# Mutating a minibinder against a YugN-like protein

The target was a YugN-like family protein from Bacillales.

Target sequence: MKFEQFGIENKEMKFGLLETIMAHHRFVREGQWDYERAMYDMKYEKQSTGEVFYLRIPVYAIQGEIEDRQAVVRMLTPLLGKHYYPHGVEYDEEFPPEIVKDCERRLTALLETLEK

Starting binder: GEEIYYLEIEYSPNFEPKTKKFKSYEEMFSYVRKLLREAIEKGDVIFIKFKEDENGNVSEVYIKIKDKNGESLYLTLYPGMSKEEVLKLLNQ

Computed backbone of the complex, before any changes:
Amino acid sequence: MKFEQFGIENKEMKFGLLETIMAHHRFVREGQWDYERAMYDMKYEKQSTGEVFYLRIPVYAIQGEIEDRQAVVRMLTPLLGKHYYPHGVEYDEEFPPEIVKDCERRLTALLETLEK
Amino acid sequence: GEEIYYLEIEYSPNFEPKTKKFKSYEEMFSYVRKLLREAIEKGDVIFIKFKEDENGNVSEVYIKIKDKNGESLYLTLYPGMSKEEVLKLLNQ
Repeated sequence: MKFEQFGIENKEMKFGLLETIMAHHRFVREGQWDYERAMYDMKYEKQSTGEVFYLRIPVYAIQGEIEDRQAVVRMLTPLLGKHYYPHGVEYDEEFPPEIVKDCERRLTALLETLEK
Repeated sequence: GEEIYYLEIEYSPNFEPKTKKFKSYEEMFSYVRKLLREAIEKGDVIFIKFKEDENGNVSEVYIKIKDKNGESLYLTLYPGMSKEEVLKLLNQ
């Protein structure tokens, strides 16, 4: 699922600033690092079913390299995916409305910060 | 039941993830090997990285290659097998 309506796509800023903003909004940058690309994740666990979902915000370096606080990065369209253990993450399905609504709330709050 | 094996594919410049689905490890690794052979022929494999679980199985393989236009291609697969088995399937 893509969140194209929140104005996050194509926002550009210094990587150091982005790191601060994303941590404040409780996104985690983890997994495999790269000098060109990063991924910011928020995990949802549905206790009643054991289902796991990720709200993911990819970013890439347009100038310099990831990890350099002076690098310039560009944000991509946020994604919601369902984790199917052990097989991977599925983005093209119906998601629980309560999770979608919480993602929209968090992305709205993030956009407000990005626009200050 | 029927298992589905996911390959996540990302291309620069927009790095939008796409998912390709396979019915078996053999089909998924065959596709990945084709892409790797093309990249190796041009010297364009940038890295292959492995994430291991507590049992020493590879939970995730992360591959970065350059395509013929110099654009980045990222592949992520979820093998759930030993590193030796993954390397064998990648033809190493």

All structures and outcomes here were computed, and none was tested experimentally.

## Variant 1: Y62L, K64P

Both mutations lay in the fourth strand of the starting binder, the first template, which had no reliable pose to read contacts from. The pair appeared to compromise predicted binding and was dropped. No pose emerged, and proline, lacking a backbone NH, may have disturbed the strand.

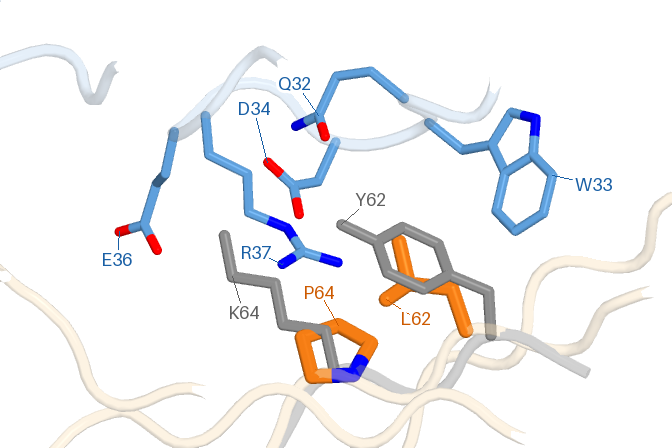
Y62L and K64P near target W33, D34 and R37, with old side chains gray, new ones orange and target residues blue. In every panel, a dashed line is a polar contact in that particular model; the text goes by what most predictions agree on, which may be fewer bonds.

## Variant 2: I4V, Y62F

These conservative changes trimmed loop residue I4 and removed the Y62 hydroxyl, neither with known contacts. Carrying them, the binder was about unchanged in predicted binding. Its placement remained uncertain, and the template stayed.

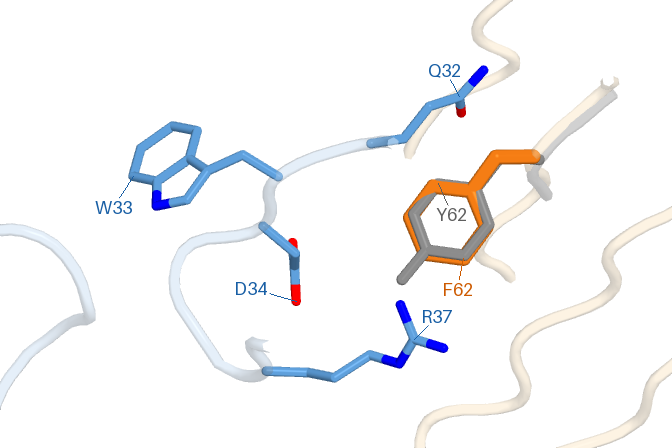
Y62F beside target Q32, W33, D34 and R37.

## Variant 3: E8V, E16L

Two glutamates without assignable contacts, in the first strand and the following loop, became hydrophobic. This greatly strengthened modelled binding, and the variant became the template. A defined pose appeared, with L16 against target K2 and T77, and V8 grazing target V89. Shedding charges that are costly to bury probably helped, though the two effects could not be separated.

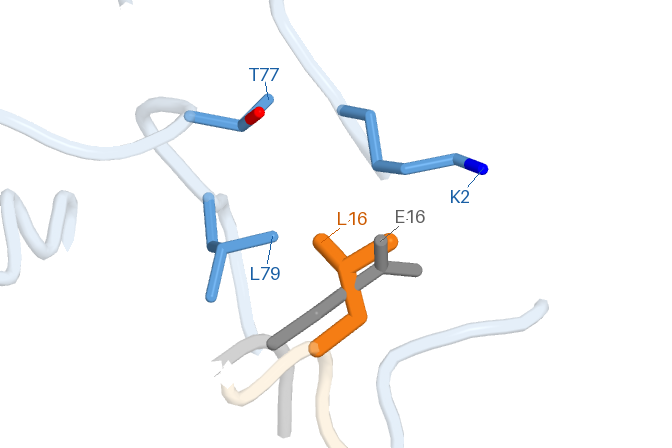
E16L beside target K2, T77 and L79.

## Variant 4: Y6R, L35K

First-strand Y6 had made a backbone hydrogen bond with target H87 and rested on H87, G88 and E90. Helix residue L35 had no lasting target contact. Our model estimated that the pair sharply diminished binding, so it was discarded. The pose became unreliable, for reasons the contacts did not reveal.

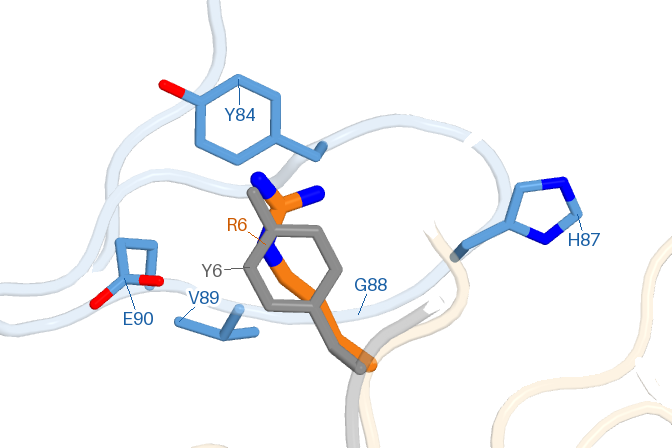
Y6R beside target Y84, H87, G88, V89 and E90.

## Variant 5: K49E, Y78S

Third-strand K49 had hydrogen-bonded to the backbone of target W33, while loop residue Y78 covered target H87, G88 and V89. The variant was predicted to bind far less tightly than the template, with no dependable pose. Serine likely could not replace the ring's packing, and glutamate may have been repelled by the acids near W33.

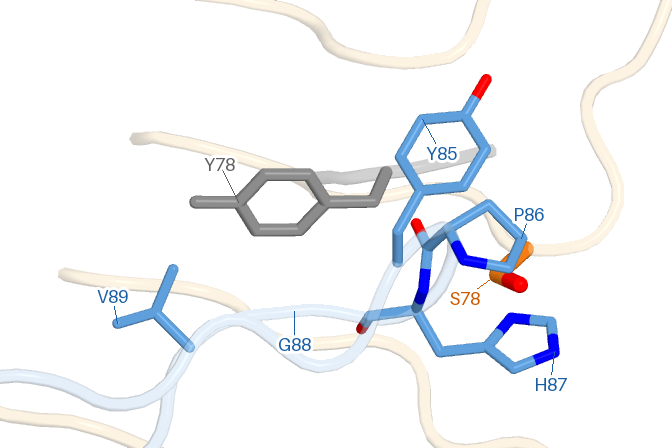
Y78S near target H87, G88 and V89, with the two designs superimposed.

## Variant 6: N14D, L16E, Y74R

In the binder's loop, N14 had brushed target L76, and L16 had contacted target K2 and T77. Fifth-strand Y74 had lain against target D34 and R37, hydrogen-bonding to D34. With these mutations, computed affinity fell steeply and no clear pose remained. Restoring glutamate at 16 plausibly undid useful packing, and arginine may have been repelled by R37.

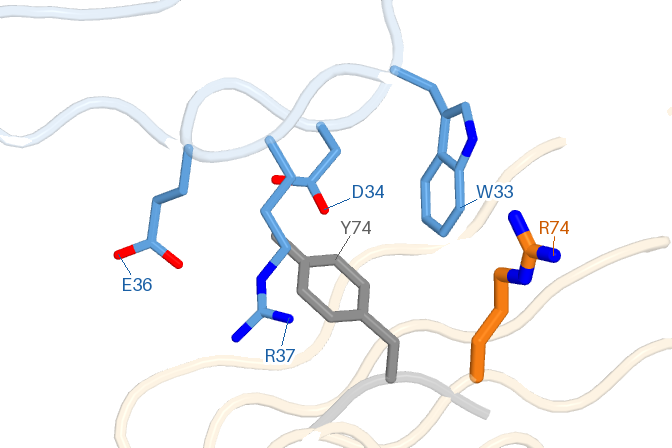
Y74R beside target W33, D34, E36 and R37.

## Variant 7: F15I, K64M, Y74H

Loop residue F15 had leaned on target R37 and L76, K64 had formed salt bridges with target D34 and E36, and Y74 had met D34 and R37. The mutations appeared to compromise predicted binding severely, leaving the pose unresolved. Shrinking the rings and removing the charge probably stripped support from this patch.

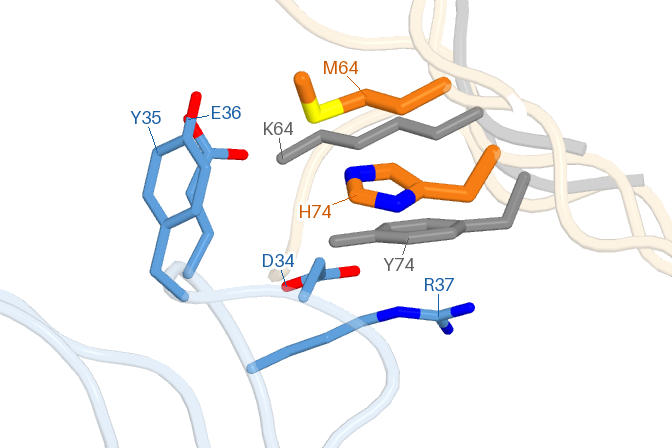
Y74H and K64M beside target D34, E36 and R37.

## Variant 8: N14W, K21M

N14 had only skimmed target L76, whereas second-strand K21 had paired with target E90. Carrying both mutations, the binder was greatly impaired in modelled binding and had no settled position. Methionine could not keep the salt bridge, though tryptophan's bulk may also have mattered.

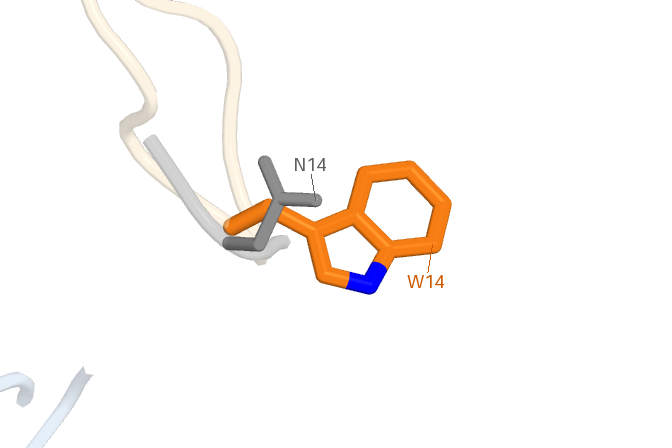
N14W, with no target residue close enough to be drawn.

## Variant 9: P17F, K21E, Y62D

Loop residue P17 had nestled against target L79 and Y91, K21 had paired with target E90, and Y62 had hydrogen-bonded to target R37. The combination greatly weakened predicted binding. The binder shifted to another pose, with F17 on target R26, M42 and Y44, E21 pairing with target K46 but near E98, and D62 making no stable contact. The new acids probably suited the original, largely acidic site poorly.

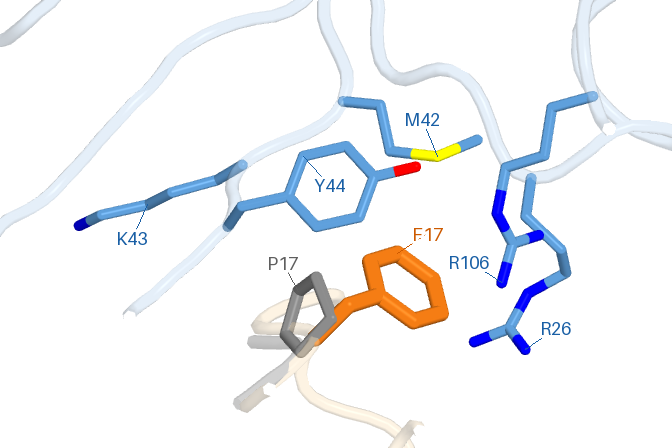
P17F near target R26, M42, K43 and Y44, with the two designs superimposed.

## Variant 10: Y5E, N14D, S72G

First-strand Y5 had rested on target H87, N14 had grazed target L76, and fifth-strand S72 had hydrogen-bonded to target E36. Our model estimated a large loss of binding, with no trustworthy pose. Losing the ring or the hydroxyl could have contributed, as could glycine loosening the strand.

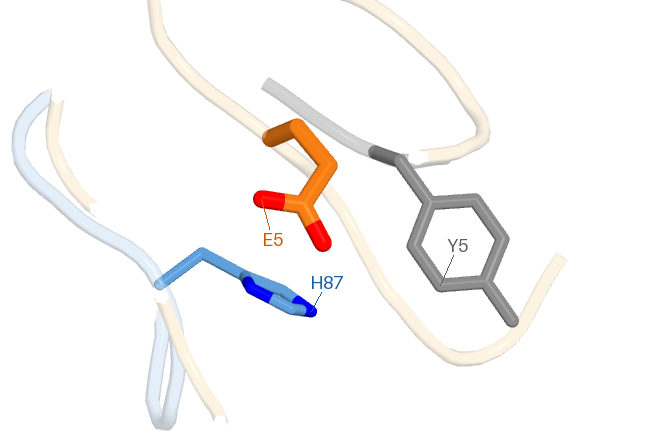
Y5E beside target H87.

## Variant 11: Y5F, Y78K

Both tyrosines had touched target H87, with Y78 also spanning G88 and V89. This variant was expected to bind much less tightly than the template, and its placement was uncertain. Since phenylalanine kept the ring at 5, the lost ring at 78 was the likelier cause.

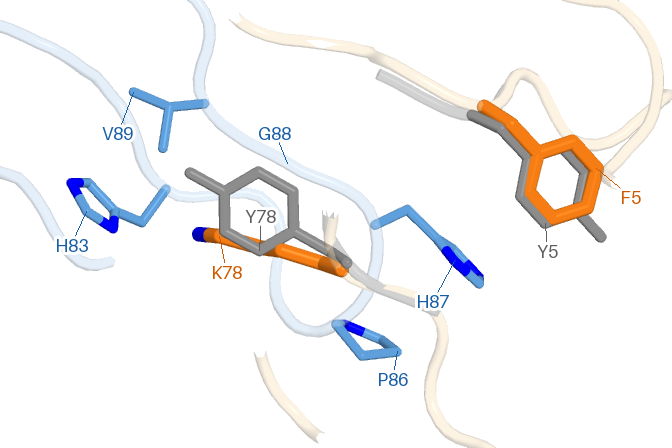
Y78K and Y5F near target P86, H87, G88 and V89, with the two designs superimposed.

## Variant 12: Y6R, K49N

Y6 had lain along target H87, G88 and E90, and K49 had bonded to the backbone of target W33. Through these mutations, predicted affinity rose, giving a new template. R6 lay against target Y84, H87 and G88, hydrogen-bonded to the H87 backbone and formed a salt bridge with E90. N49 made no steady contact, and binder Y78 left H87. The salt bridge plausibly drove the gain, although Y6R had fared badly alongside L35K, so context mattered.

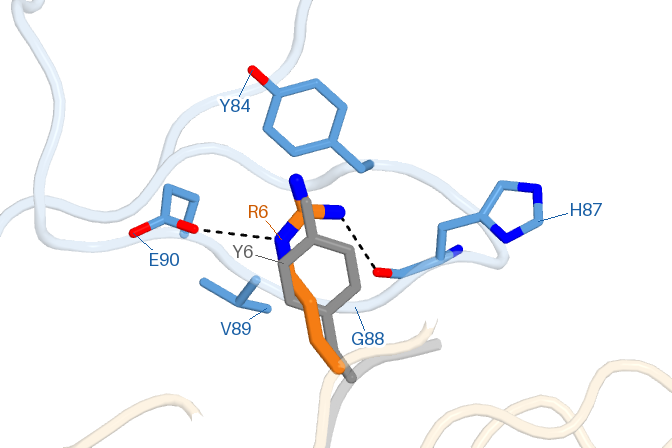
Y6R among target Y84, H87, G88 and E90.

## Variant 13: E3M, R6K, L16D

Loop residue E3 had skimmed target H87, R6 had engaged target Y84, H87, G88 and E90, and L16 had sat on target K2 and T77. The set appeared to cut predicted binding drastically, and the pose was lost. An acid at 16 again accompanied a poor result, and lysine may not have reproduced arginine's flat, hydrogen-bonding tip.

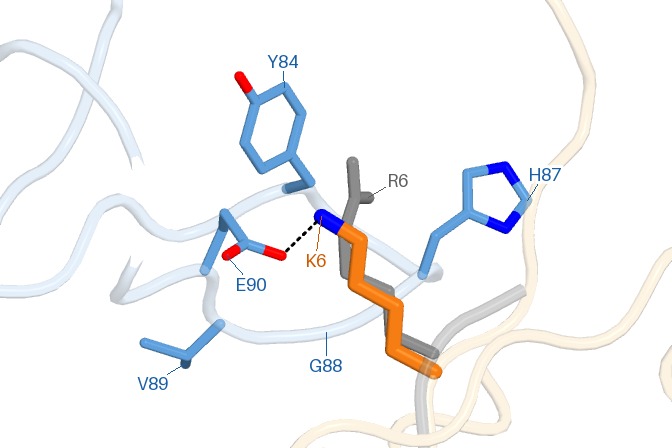
R6K beside target Y84, H87, G88 and E90.

## Variant 14: E60P, Y74I

Fourth-strand E60 had hydrogen-bonded to target Q32, and Y74 had contacted target D34 and R37. Carrying these mutations, the binder was far poorer in computed binding. P60 made no lasting contact, and I74 kept only R37. Binder F47 also lost D34, while Y62 moved from Q32 to W33. Losing the hold on D34, or straining the strand with proline, could explain the drop.

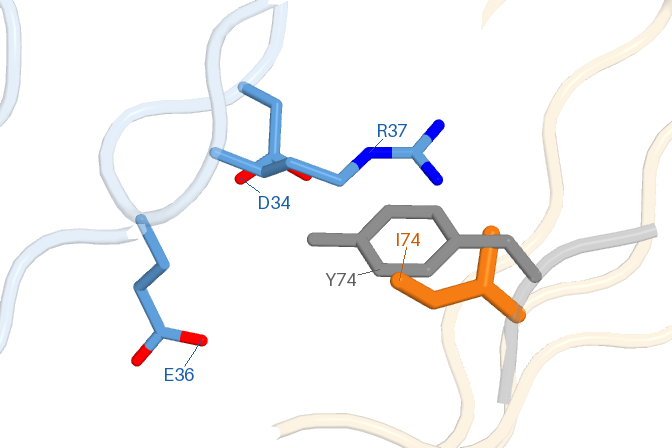
Y74I beside target D34, E36 and R37.

## Variant 15: E10W, Y78L

First-strand E10 had formed a salt bridge with target R37, and Y78 had covered target G88 and V89. The pair greatly weakened modelled binding. W10 reached target W33, M39, L79 and Y91, and L78 met H83 and G88, but binder R6 lost H87 and L16 lost T77. The new hydrophobic packing apparently did not repay the lost salt bridge and displaced neighbours.

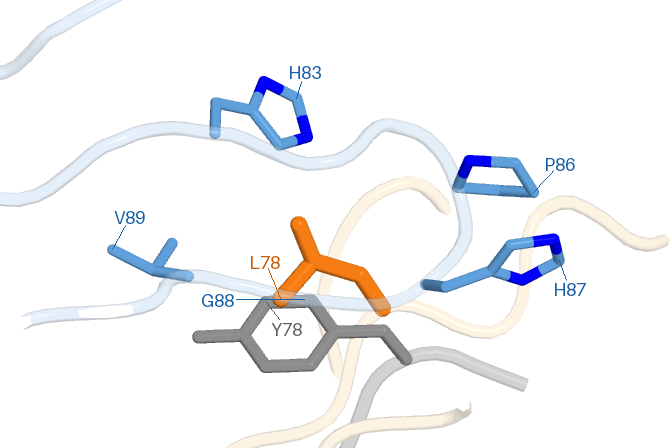
Y78L near target H83, G88 and V89.

## Variant 16: I4R, E10D, E60D

I4 had brushed target H87, E10 had paired with target R37, and E60 had bonded to target Q32. Our model estimated that these mutations greatly diminished binding, leaving no credible pose. Aspartate kept the charge but may have been too short to reach R37, though the other changes were not ruled out.

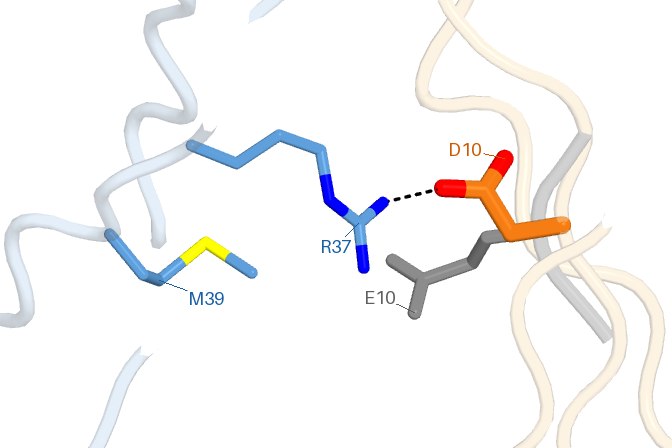
E10D beside target R37 and M39.

## Variant 17: L35K, Y62R, G80L

L35 had made no regular target contact, Y62 had touched target Q32 and bonded to R37, and loop residue G80 had grazed target P86. The variant was predicted to bind more tightly and became the template. R62 paired with target E30 and lay on W33, while L80 covered target Y85 and P86. Binder N49 and K64 also gained W33, although E60 lost Q32 and F47 lost D34. K35 stayed off the interface, so charge pairing at 62 and packing at 80 were the likelier contributors.

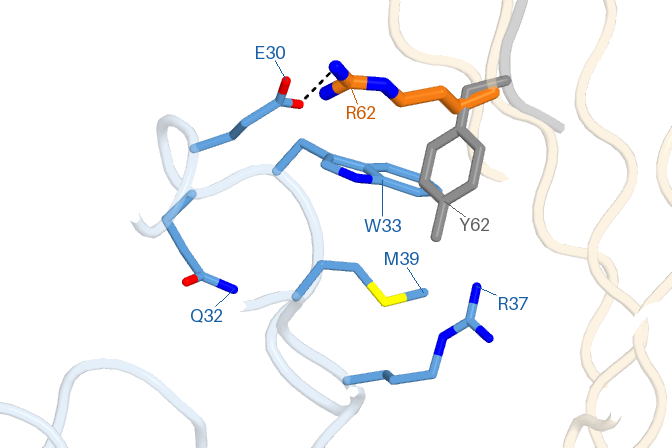
Y62R among target E30, Q32, W33 and R37.

## The best design and what the target favored

Variant 17 was the best overall, with a confidently modelled interface and far better predicted binding than the start. It carried Y6R, E8V, E16L, L35K, K49N, Y62R and G80L.

Final binder: GEEIYRLVIEYSPNFLPKTKKFKSYEEMFSYVRKKLREAIEKGDVIFINFKEDENGNVSEVRIKIKDKNGESLYLTLYPLMSKEEVLKLLNQ

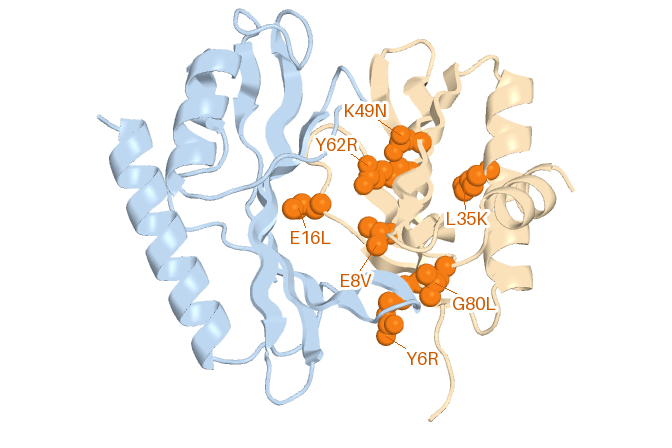
The final complex, with the target pale blue, the binder pale orange and mutated side chains as orange spheres.

The predictions favored positive binder residues opposite the target's acids: R6 and K21 at E90, K51 and R62 at E30, and K64 and K66 at the D34/E36 patch. Target R37 suited a glutamate at binder position 10, with the rings of F15 and Y74 alongside and the latter also bonding to D34.

Along target residues 84 to 89, they favored backbone pairing through binder R6 and packing from Y5, Y78 and L80. Elsewhere they favored nonpolar binder side chains: L16 on target K2 and T77, P17 on L79 and Y91, and V8 on Y91.

Every mutation was tested in combination, so individual credit remained an inference. With that caveat, the predictions argued against acids at binder positions 16, 49 and 62, prolines in the fourth strand, and replacing E10, K21, Y74 or Y78.